Designing a nanobody against pyridoxamine 5'-phosphate oxidase

The target is a bacterial pyridoxamine 5'-phosphate oxidase.

Target sequence: MPDRRDDVLEYLDNHNVATLATVGPDGPWAAAVFYCNDGFALEFLSSPRSRHVQNLTHNSRCSAAIHEDYRGWTEIRGIQIEGVVRVLTDTRRAAAIARYESKFPMIRPDQAAEPIRAALERVEWYELIADRCFFTDNSLGFGHRDEIAVS

Starting nanobody, numbered sequentially along the chain: QVQLVESGGGLVQAGDSLTLSCAASGRTDDVEFMGWFRQHPGKEREFVASIDLYSGGTYYADSVKGRFTISRDDVKNMVYLQMNSLKPEDTAVYYCAAGGIQILIGGLKDAAYWGQGTQVTVSS

Computed backbone of the complex, before any changes:
Amino acid sequence: MPDRRDDVLEYLDNHNVATLATVGPDGPWAAAVFYCNDGFALEFLSSPRSRHVQNLTHNSRCSAAIHEDYRGWTEIRGIQIEGVVRVLTDTRRAAAIARYESKFPMIRPDQAAEPIRAALERVEWYELIADRCFFTDNSLGFGHRDEIAVS
Amino acid sequence: QVQLVESGGGLVQAGDSLTLSCAASGRTDDVEFMGWFRQHPGKEREFVASIDLYSGGTYYADSVKGRFTISRDDVKNMVYLQMNSLKPEDTAVYYCAAGGIQILIGGLKDAAYWGQGTQVTVSS
Repeated sequence: MPDRRDDVLEYLDNHNVATLATVGPDGPWAAAVFYCNDGFALEFLSSPRSRHVQNLTHNSRCSAAIHEDYRGWTEIRGIQIEGVVRVLTDTRRAAAIARYESKFPMIRPDQAAEPIRAALERVEWYELIADRCFFTDNSLGFGHRDEIAVS
Repeated sequence: QVQLVESGGGLVQAGDSLTLSCAASGRTDDVEFMGWFRQHPGKEREFVASIDLYSGGTYYADSVKGRFTISRDDVKNMVYLQMNSLKPEDTAVYYCAAGGIQILIGGLKDAAYWGQGTQVTVSS
């Protein structure tokens, strides 16, 4: 049987933005972050002062959606992930930074413009560890959605 | 949810000065930067100036350095763009923008809040 895991990993490699759904005292919040991935784990940077990180400090449960702005029903493809977010430290942090810089070279220390360099001094690094992953692919039928094994 | 309202645009002569204002309201706790972009007729929006709301650092496009100054009033949640020595080339719709590091990484299309724009016209 073909394994859709590779299709999902390819989709993640070819997309740049995940919309995170977080929950805090003021209710749900949707925030777009640029991500890289280590398998099904989504890695991103953000300010600890952002609403989505404040929410994650309160409740580390998070879901994410990755998709395009499709013009028609039959073109819809997308990934939904449920999981928990953790702060990256030590070697995991260093590895995530290397992956992220490879994907987004404008943040590399030797290439970053002054506004980016200043903001990078205030960020922390995070990883969404997937518990469940779903892949919607309407090319296989209306509303076709597979749950993908993440381990 | 951040709402941005620009004011201060208008018609001026080359060499004149104008001050643009941007009032921010709503939930601003995840806004790290505010700035100004402009759109010349038939072109995409281009960066003009920004201010880092935590450090106070200011940043300018090369085309406006020395002529434009961005500043803020934290009590009023206001950001200002002082435009001096205006040239006909400065004619554009000027937009206030707000956001965080994601707008700096990917540009302003997906992660920024935008105002409605204010027209600045500089006649020769």

All structures and outcomes here are computed rather than measured, with each effect judged by comparing predicted interfaces.

The first design changes the binder's Gly99 to Tyr, Leu104 to Pro and Ala111 to Phe, all in CDR3. Only Leu104 has steady contacts, with the target's Pro115 and Ile116. Predicted affinity decreases sharply, so the starting nanobody remains the parent, the best design so far. The model cannot place the variant reliably. Proline may distort the loop, though any of the substitutions could be responsible.

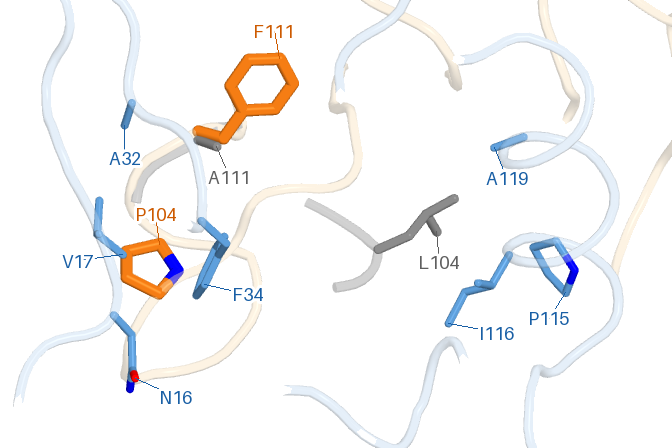
Leu104 to Pro and Ala111 to Phe near target Pro115 and Ile116, with old side chains gray, new ones orange and target residues blue. Dashes in these pictures mark polar contacts in a single prediction; the text goes by what most predictions agree on, which may be fewer bonds.

The next design combines Arg27 to Lys in CDR1 with Gly99 to Tyr and Leu108 to Gly. Arg27 forms a salt bridge with target Asp26 but also lies against the like-charged Arg51; the other two have no lasting contacts. Predicted affinity increases, and this becomes the parent. Lys27 and Gly108 stay clear of the target, while Tyr99 rests on its Pro115. Binder Phe33 gains target Ala118 and Arg122, and binder Phe37 reaches Pro115. Aromatic rings sit well against proline, which may explain the gain, as may relief of charge repulsion.

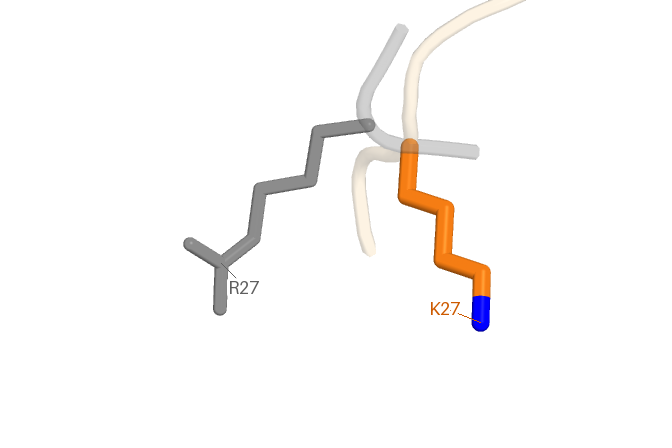
Arg27 to Lys, with no target residue near enough to be drawn.

Phe33 to Arg is paired with Tyr54 to Met in CDR2. Phe33 covers the target's Ala118, Ala119 and Arg122, and Tyr54 leans on its Arg49. By the model, this design is much less likely to bind, and it is dropped. No dependable pose emerges, but a positive charge beside Arg122 is a plausible cause.

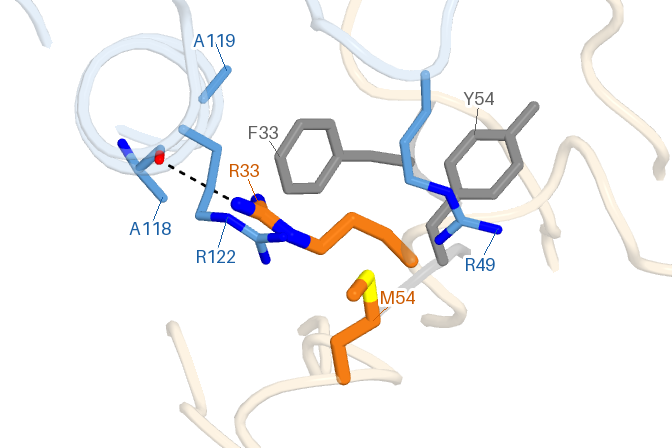
Phe33 to Arg and Tyr54 to Met, with target Arg49, Ala118, Ala119 and Arg122.

Asp52 to Glu and Tyr54 to Leu both alter CDR2. Asp52 holds a salt bridge with target Arg122, and Tyr54 contacts target Arg49. Predicted affinity increases greatly, giving a new parent. The pose shifts: Glu52 hydrogen-bonds to the target's Ser47 and lies along Arg49, while Leu54 has no steady partner. In the binder's framework, Glu44 gains a salt bridge with target Arg117, and Phe37 adds target Glu114 and Ala118. The benefit probably comes from this broader reseating.

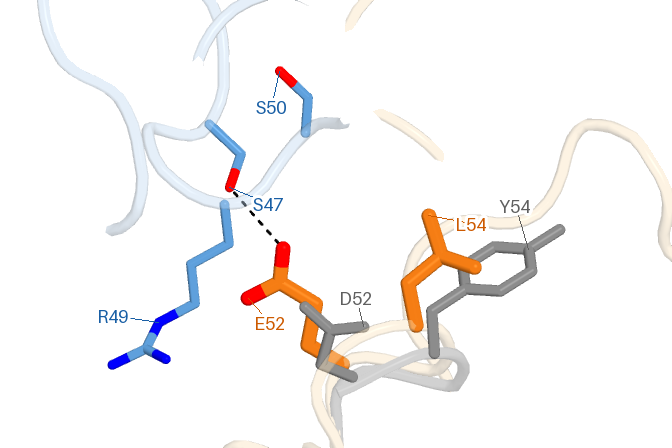
Asp52 to Glu and Tyr54 to Leu, with target Ser47, Arg49 and Ser50.

Lys27 returns to Arg, alongside Gln102 to Ala in CDR3. Lys27 is free of the target, whereas Gln102 touches its Val33 and hydrogen-bonds to the backbone of Phe34 and Leu45. Predicted affinity falls steeply, and the parent stays. The binding mode becomes uncertain. Alanine cannot make those side-chain hydrogen bonds, the likelier explanation given that the starting design docks with Arg27.

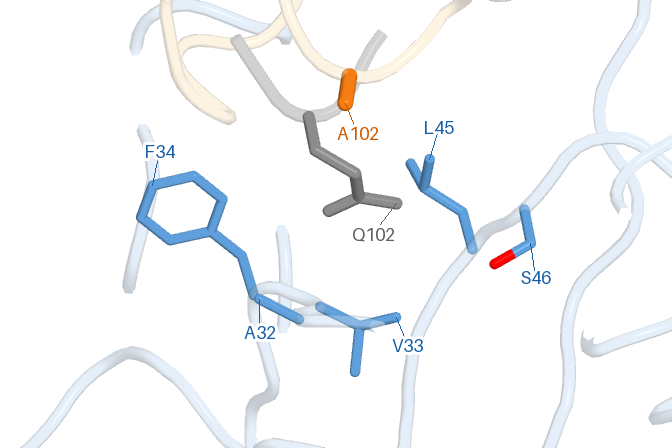
Gln102 to Ala, with target Val33, Phe34 and Leu45.

Ser50 to Trp comes with Tyr99 to Ile. The binder's Ser50 only grazes target Arg122, and Tyr99 lies over target Pro115 and Ala119. The model rates binding far less likely, so neither is kept. With no trustworthy pose, one can only suspect crowding by tryptophan or loss of the flat ring against proline.

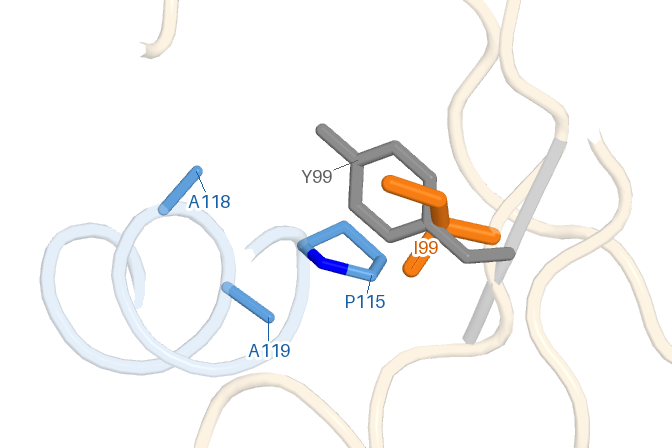
Tyr99 to Ile, with target Pro115, Ala118 and Ala119.

Gly57 to Ser and Asp110 to Asn replace residues with no regular target contact. Predicted affinity increases, and both are carried forward. Ser57 hydrogen-bonds to target Arg49, a likely source of the gain, while Asn110 remains unengaged. Binder Leu54 now meets target Ser50, and binder Ile101 trades target Leu45, Ala119 and Leu120 for Ser47.

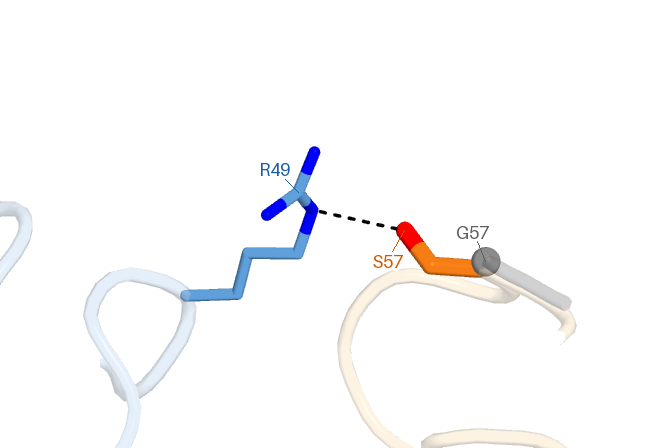
Gly57 to Ser, with target Arg49.

Another design makes Leu54 to Asp, Tyr59 to Gln and Tyr99 to Trp. On the target, Leu54 touches Ser50 and Arg51, Tyr59 touches Arg122, and Tyr99 touches Pro115 and Ala119. There is a large decrease in predicted affinity, leaving the parent in place. The model finds no convincing arrangement, even though aspartate near Arg51 looks attractive by charge alone.

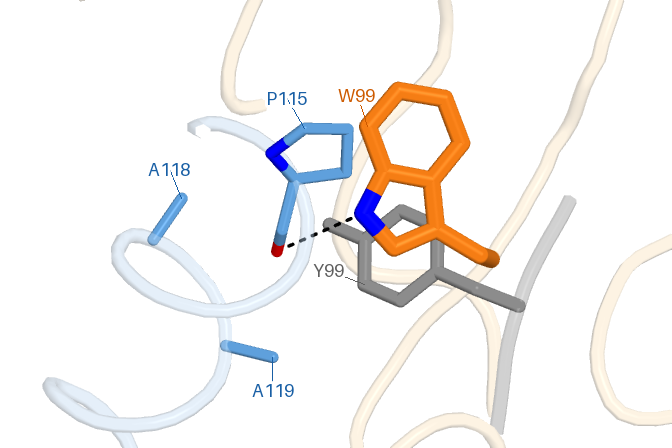
Tyr99 to Trp, with target Pro115, Ala118 and Ala119.

Tyr99 to Trp appears again, now with Leu54 to Trp, altering the contacts with target Pro115 and Ala119 and with Ser50 and Arg51, respectively. This design is also much less likely to bind, by the model, and is discarded. Its pose is unresolved. The shared Trp99 may be too bulky, although it is never tested alone.

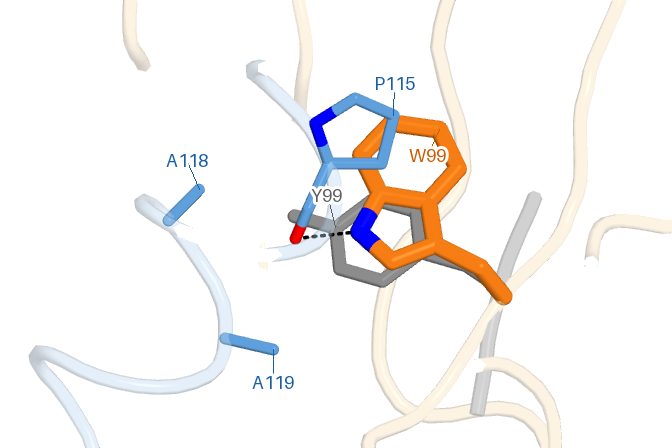
Tyr99 to Trp beside target Pro115 and Ala119.

Phe33 to Gly and Ser55 to Glu replace residues lying against the target's Arg122 and Arg49, respectively. Predicted affinity drops heavily, and the parent is retained. Docking becomes unreliable. Glycine removes the ring and may loosen CDR1, while glutamate may not fit where serine does.

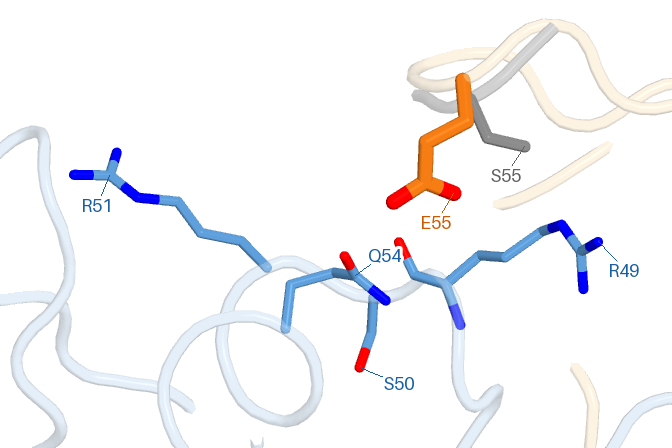
Ser55 to Glu, with target Arg49, Ser50 and Arg51.

Ser55 to Asp is tried with Tyr99 to Lys. Ser55 adjoins target Arg49, and Tyr99 covers target Pro115 and Ala119. Binding becomes far less likely in the model, so both are rejected. No clear pose is found. A charged lysine seems ill suited to this nonpolar patch, but Asp55 could also contribute.

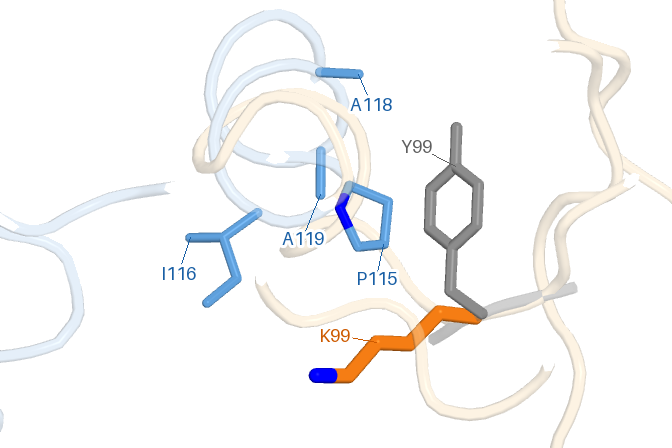
Tyr99 to Lys, with target Pro115, Ile116 and Ala119.

Tyr59 to Phe and Ile101 to Met follow. Tyr59 contacts target Arg122, and Ile101 contacts target Ser47 and Val123. Predicted affinity decreases markedly, and the parent stands. The model cannot settle on a complex, and the old contacts do not explain so large an effect from such conservative substitutions.

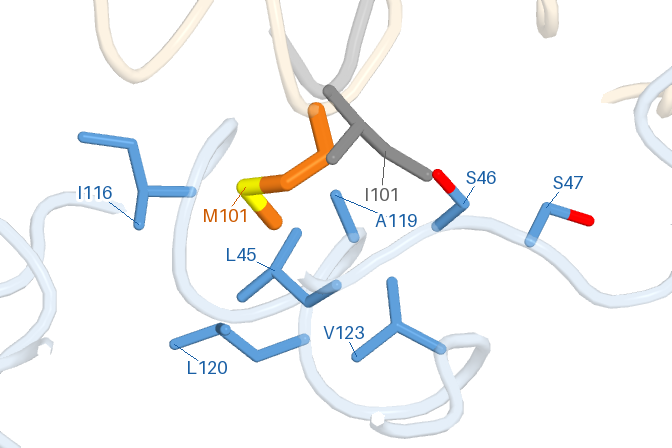
Ile101 to Met, with target Leu45, Ser47 and Val123.

Leu54 to Arg is combined with Ile103 to Arg. Leu54 sits against target Ser50 and Arg51, while Ile103 has no steady contact. Predicted affinity increases, making this the parent. Arg54 keeps both neighbors and adds a hydrogen bond to the backbone of target Arg49, which may outweigh the like charge of Arg51. Arg103 stays off the target, though an indirect effect is possible.

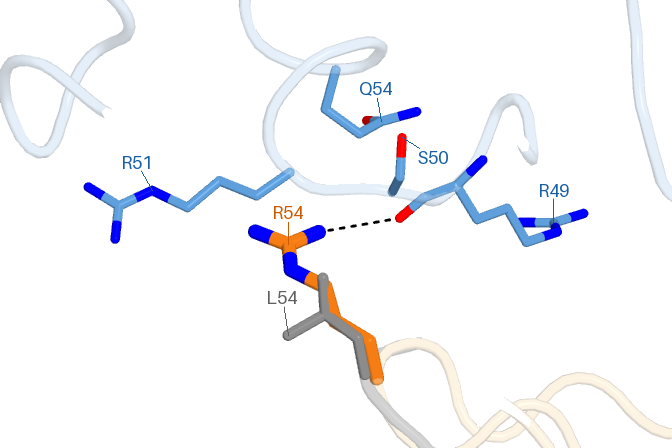
Leu54 to Arg, with target Arg49, Ser50 and Arg51.

Glu52 to Asp, Gln102 to Met and Ala112 to Val are made together. Glu52 engages target Ser47 and Arg49, Gln102 bonds to the backbone of target Phe34 and Leu45, and Ala112 touches target Pro115. The model finds binding much less likely, and none is adopted. The placement is doubtful. Methionine, like alanine, lacks glutamine's amide, and the shorter aspartate may not reach Ser47.

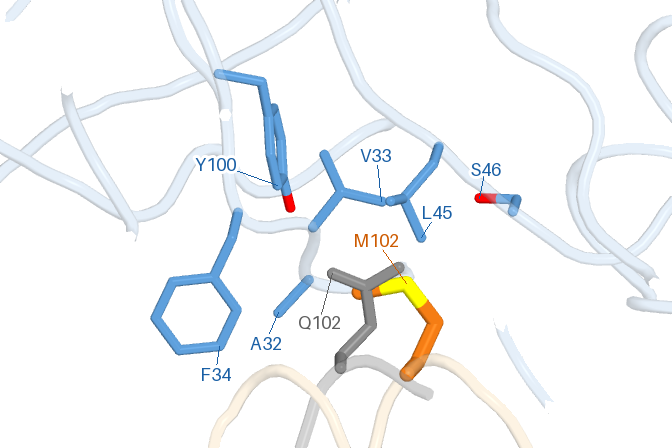
Gln102 to Met, with target Val33, Phe34 and Leu45.

Glu32 to Asp accompanies Tyr59 to Asp. Glu32 brushes target Ser47 and Ser50, and Tyr59 rests on target Arg122. Predicted affinity is essentially unchanged, so the parent is kept. Asp32 makes no steady contact, Asp59 still touches Arg122, and the binder's Ser50 and Ser57 gain hydrogen bonds to that arginine. These may compensate for the lost ring.

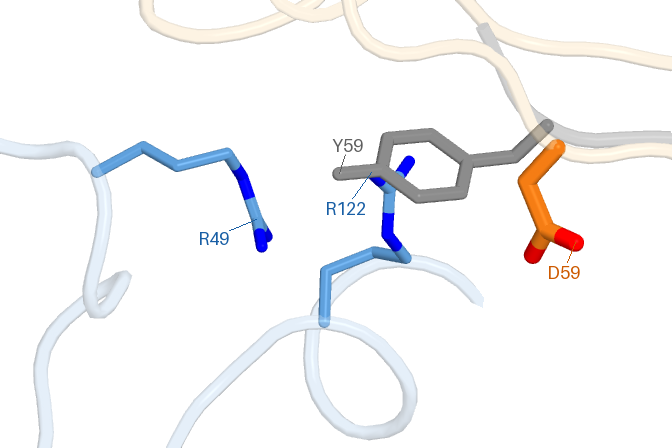
Tyr59 to Asp, with target Arg49 and Arg122.

Leu104 to Trp and Ile105 to Thr both change CDR3. Leu104 meets target Pro115 and Ile116, and Ile105 nestles among target Phe34, Tyr100 and Phe104. A steep decrease in predicted affinity rules the pair out. The model yields no credible pose. Tryptophan may be too large, and threonine too small and polar for aromatic surroundings.

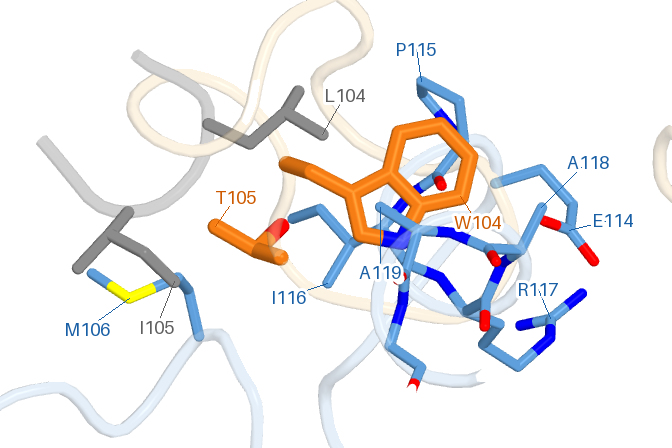
Leu104 to Trp and Ile105 to Thr, with target Met106, Pro115 and Ile116.

Phe33 to Trp joins Ile105 to Phe. Phe33 contacts target Arg122, and Ile105 contacts target Phe34, Tyr100 and Phe104. By the model, the design is far less likely to bind, and the parent remains. Both new rings touch more of the target: Trp33 adds Ser47 and Ala119, and Phe105 adds Met106 and Ile107. However, binder Gln102 loses target Val33 and its bond to the Phe34 backbone, gaining one to Ala32. The extra bulk may push this anchor out of position.

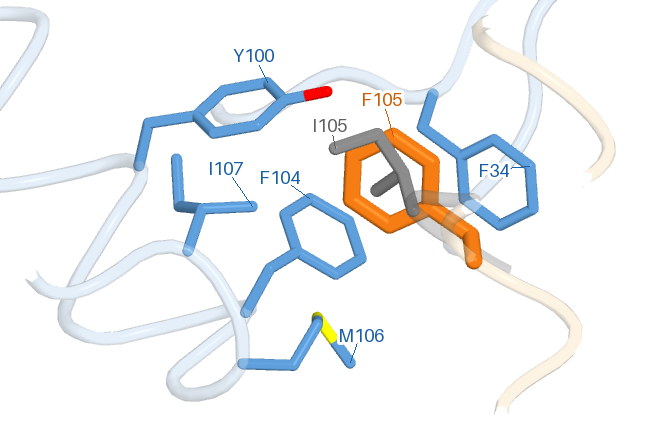
Ile105 to Phe, with target Phe34, Tyr100, Phe104, Met106 and Ile107.

The best design overall is the one that introduces Arg54 and Arg103. It also carries Lys27, Glu52, Ser57, Tyr99, Gly108 and Asn110. Its interface is confidently modelled, and its predicted affinity is far above that of the start.

Final sequence: QVQLVESGGGLVQAGDSLTLSCAASGKTDDVEFMGWFRQHPGKEREFVASIELRSGSTYYADSVKGRFTISRDDVKNMVYLQMNSLKPEDTAVYYCAAYGIQRLIGGGKNAAYWGQGTQVTVSS

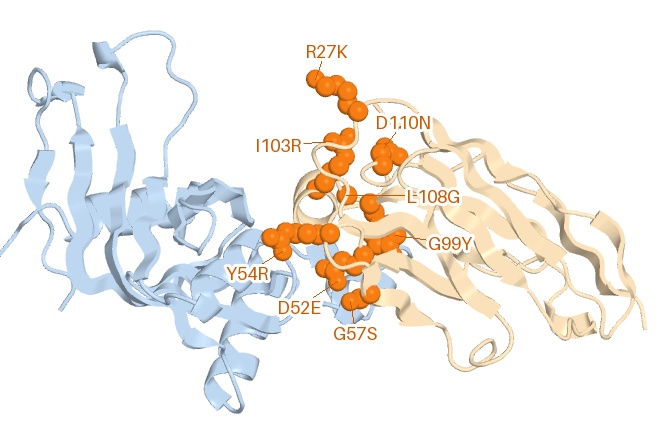
The final complex, with the target pale blue, the binder pale orange and side chains that differ from the start as orange spheres.

Because substitutions always come in groups, the preferences at single positions are inferences. In the binder's CDR3, the predictions favor Gln102 for hydrogen bonds to the target backbone, Tyr99 against the target's Pro115, and medium-sized aliphatic residues at 101, 104 and 105. In CDR2 they favor Glu52, Arg54 and small serines at 55 and 57, gathered around the target's Ser47 to Arg51.

The binder's Phe33, Phe37, Phe47 and Glu44 cover the target stretch from Glu114 to Arg122, with aromatic packing and a salt bridge to Arg117. Position 59 accepts tyrosine or, alongside Asp32, aspartate. The predictions argue against losing the amide at 102, replacing the rings at 33 and 99, enlarging 104 or 105, and placing an acid at 55 merely because a target arginine is nearby.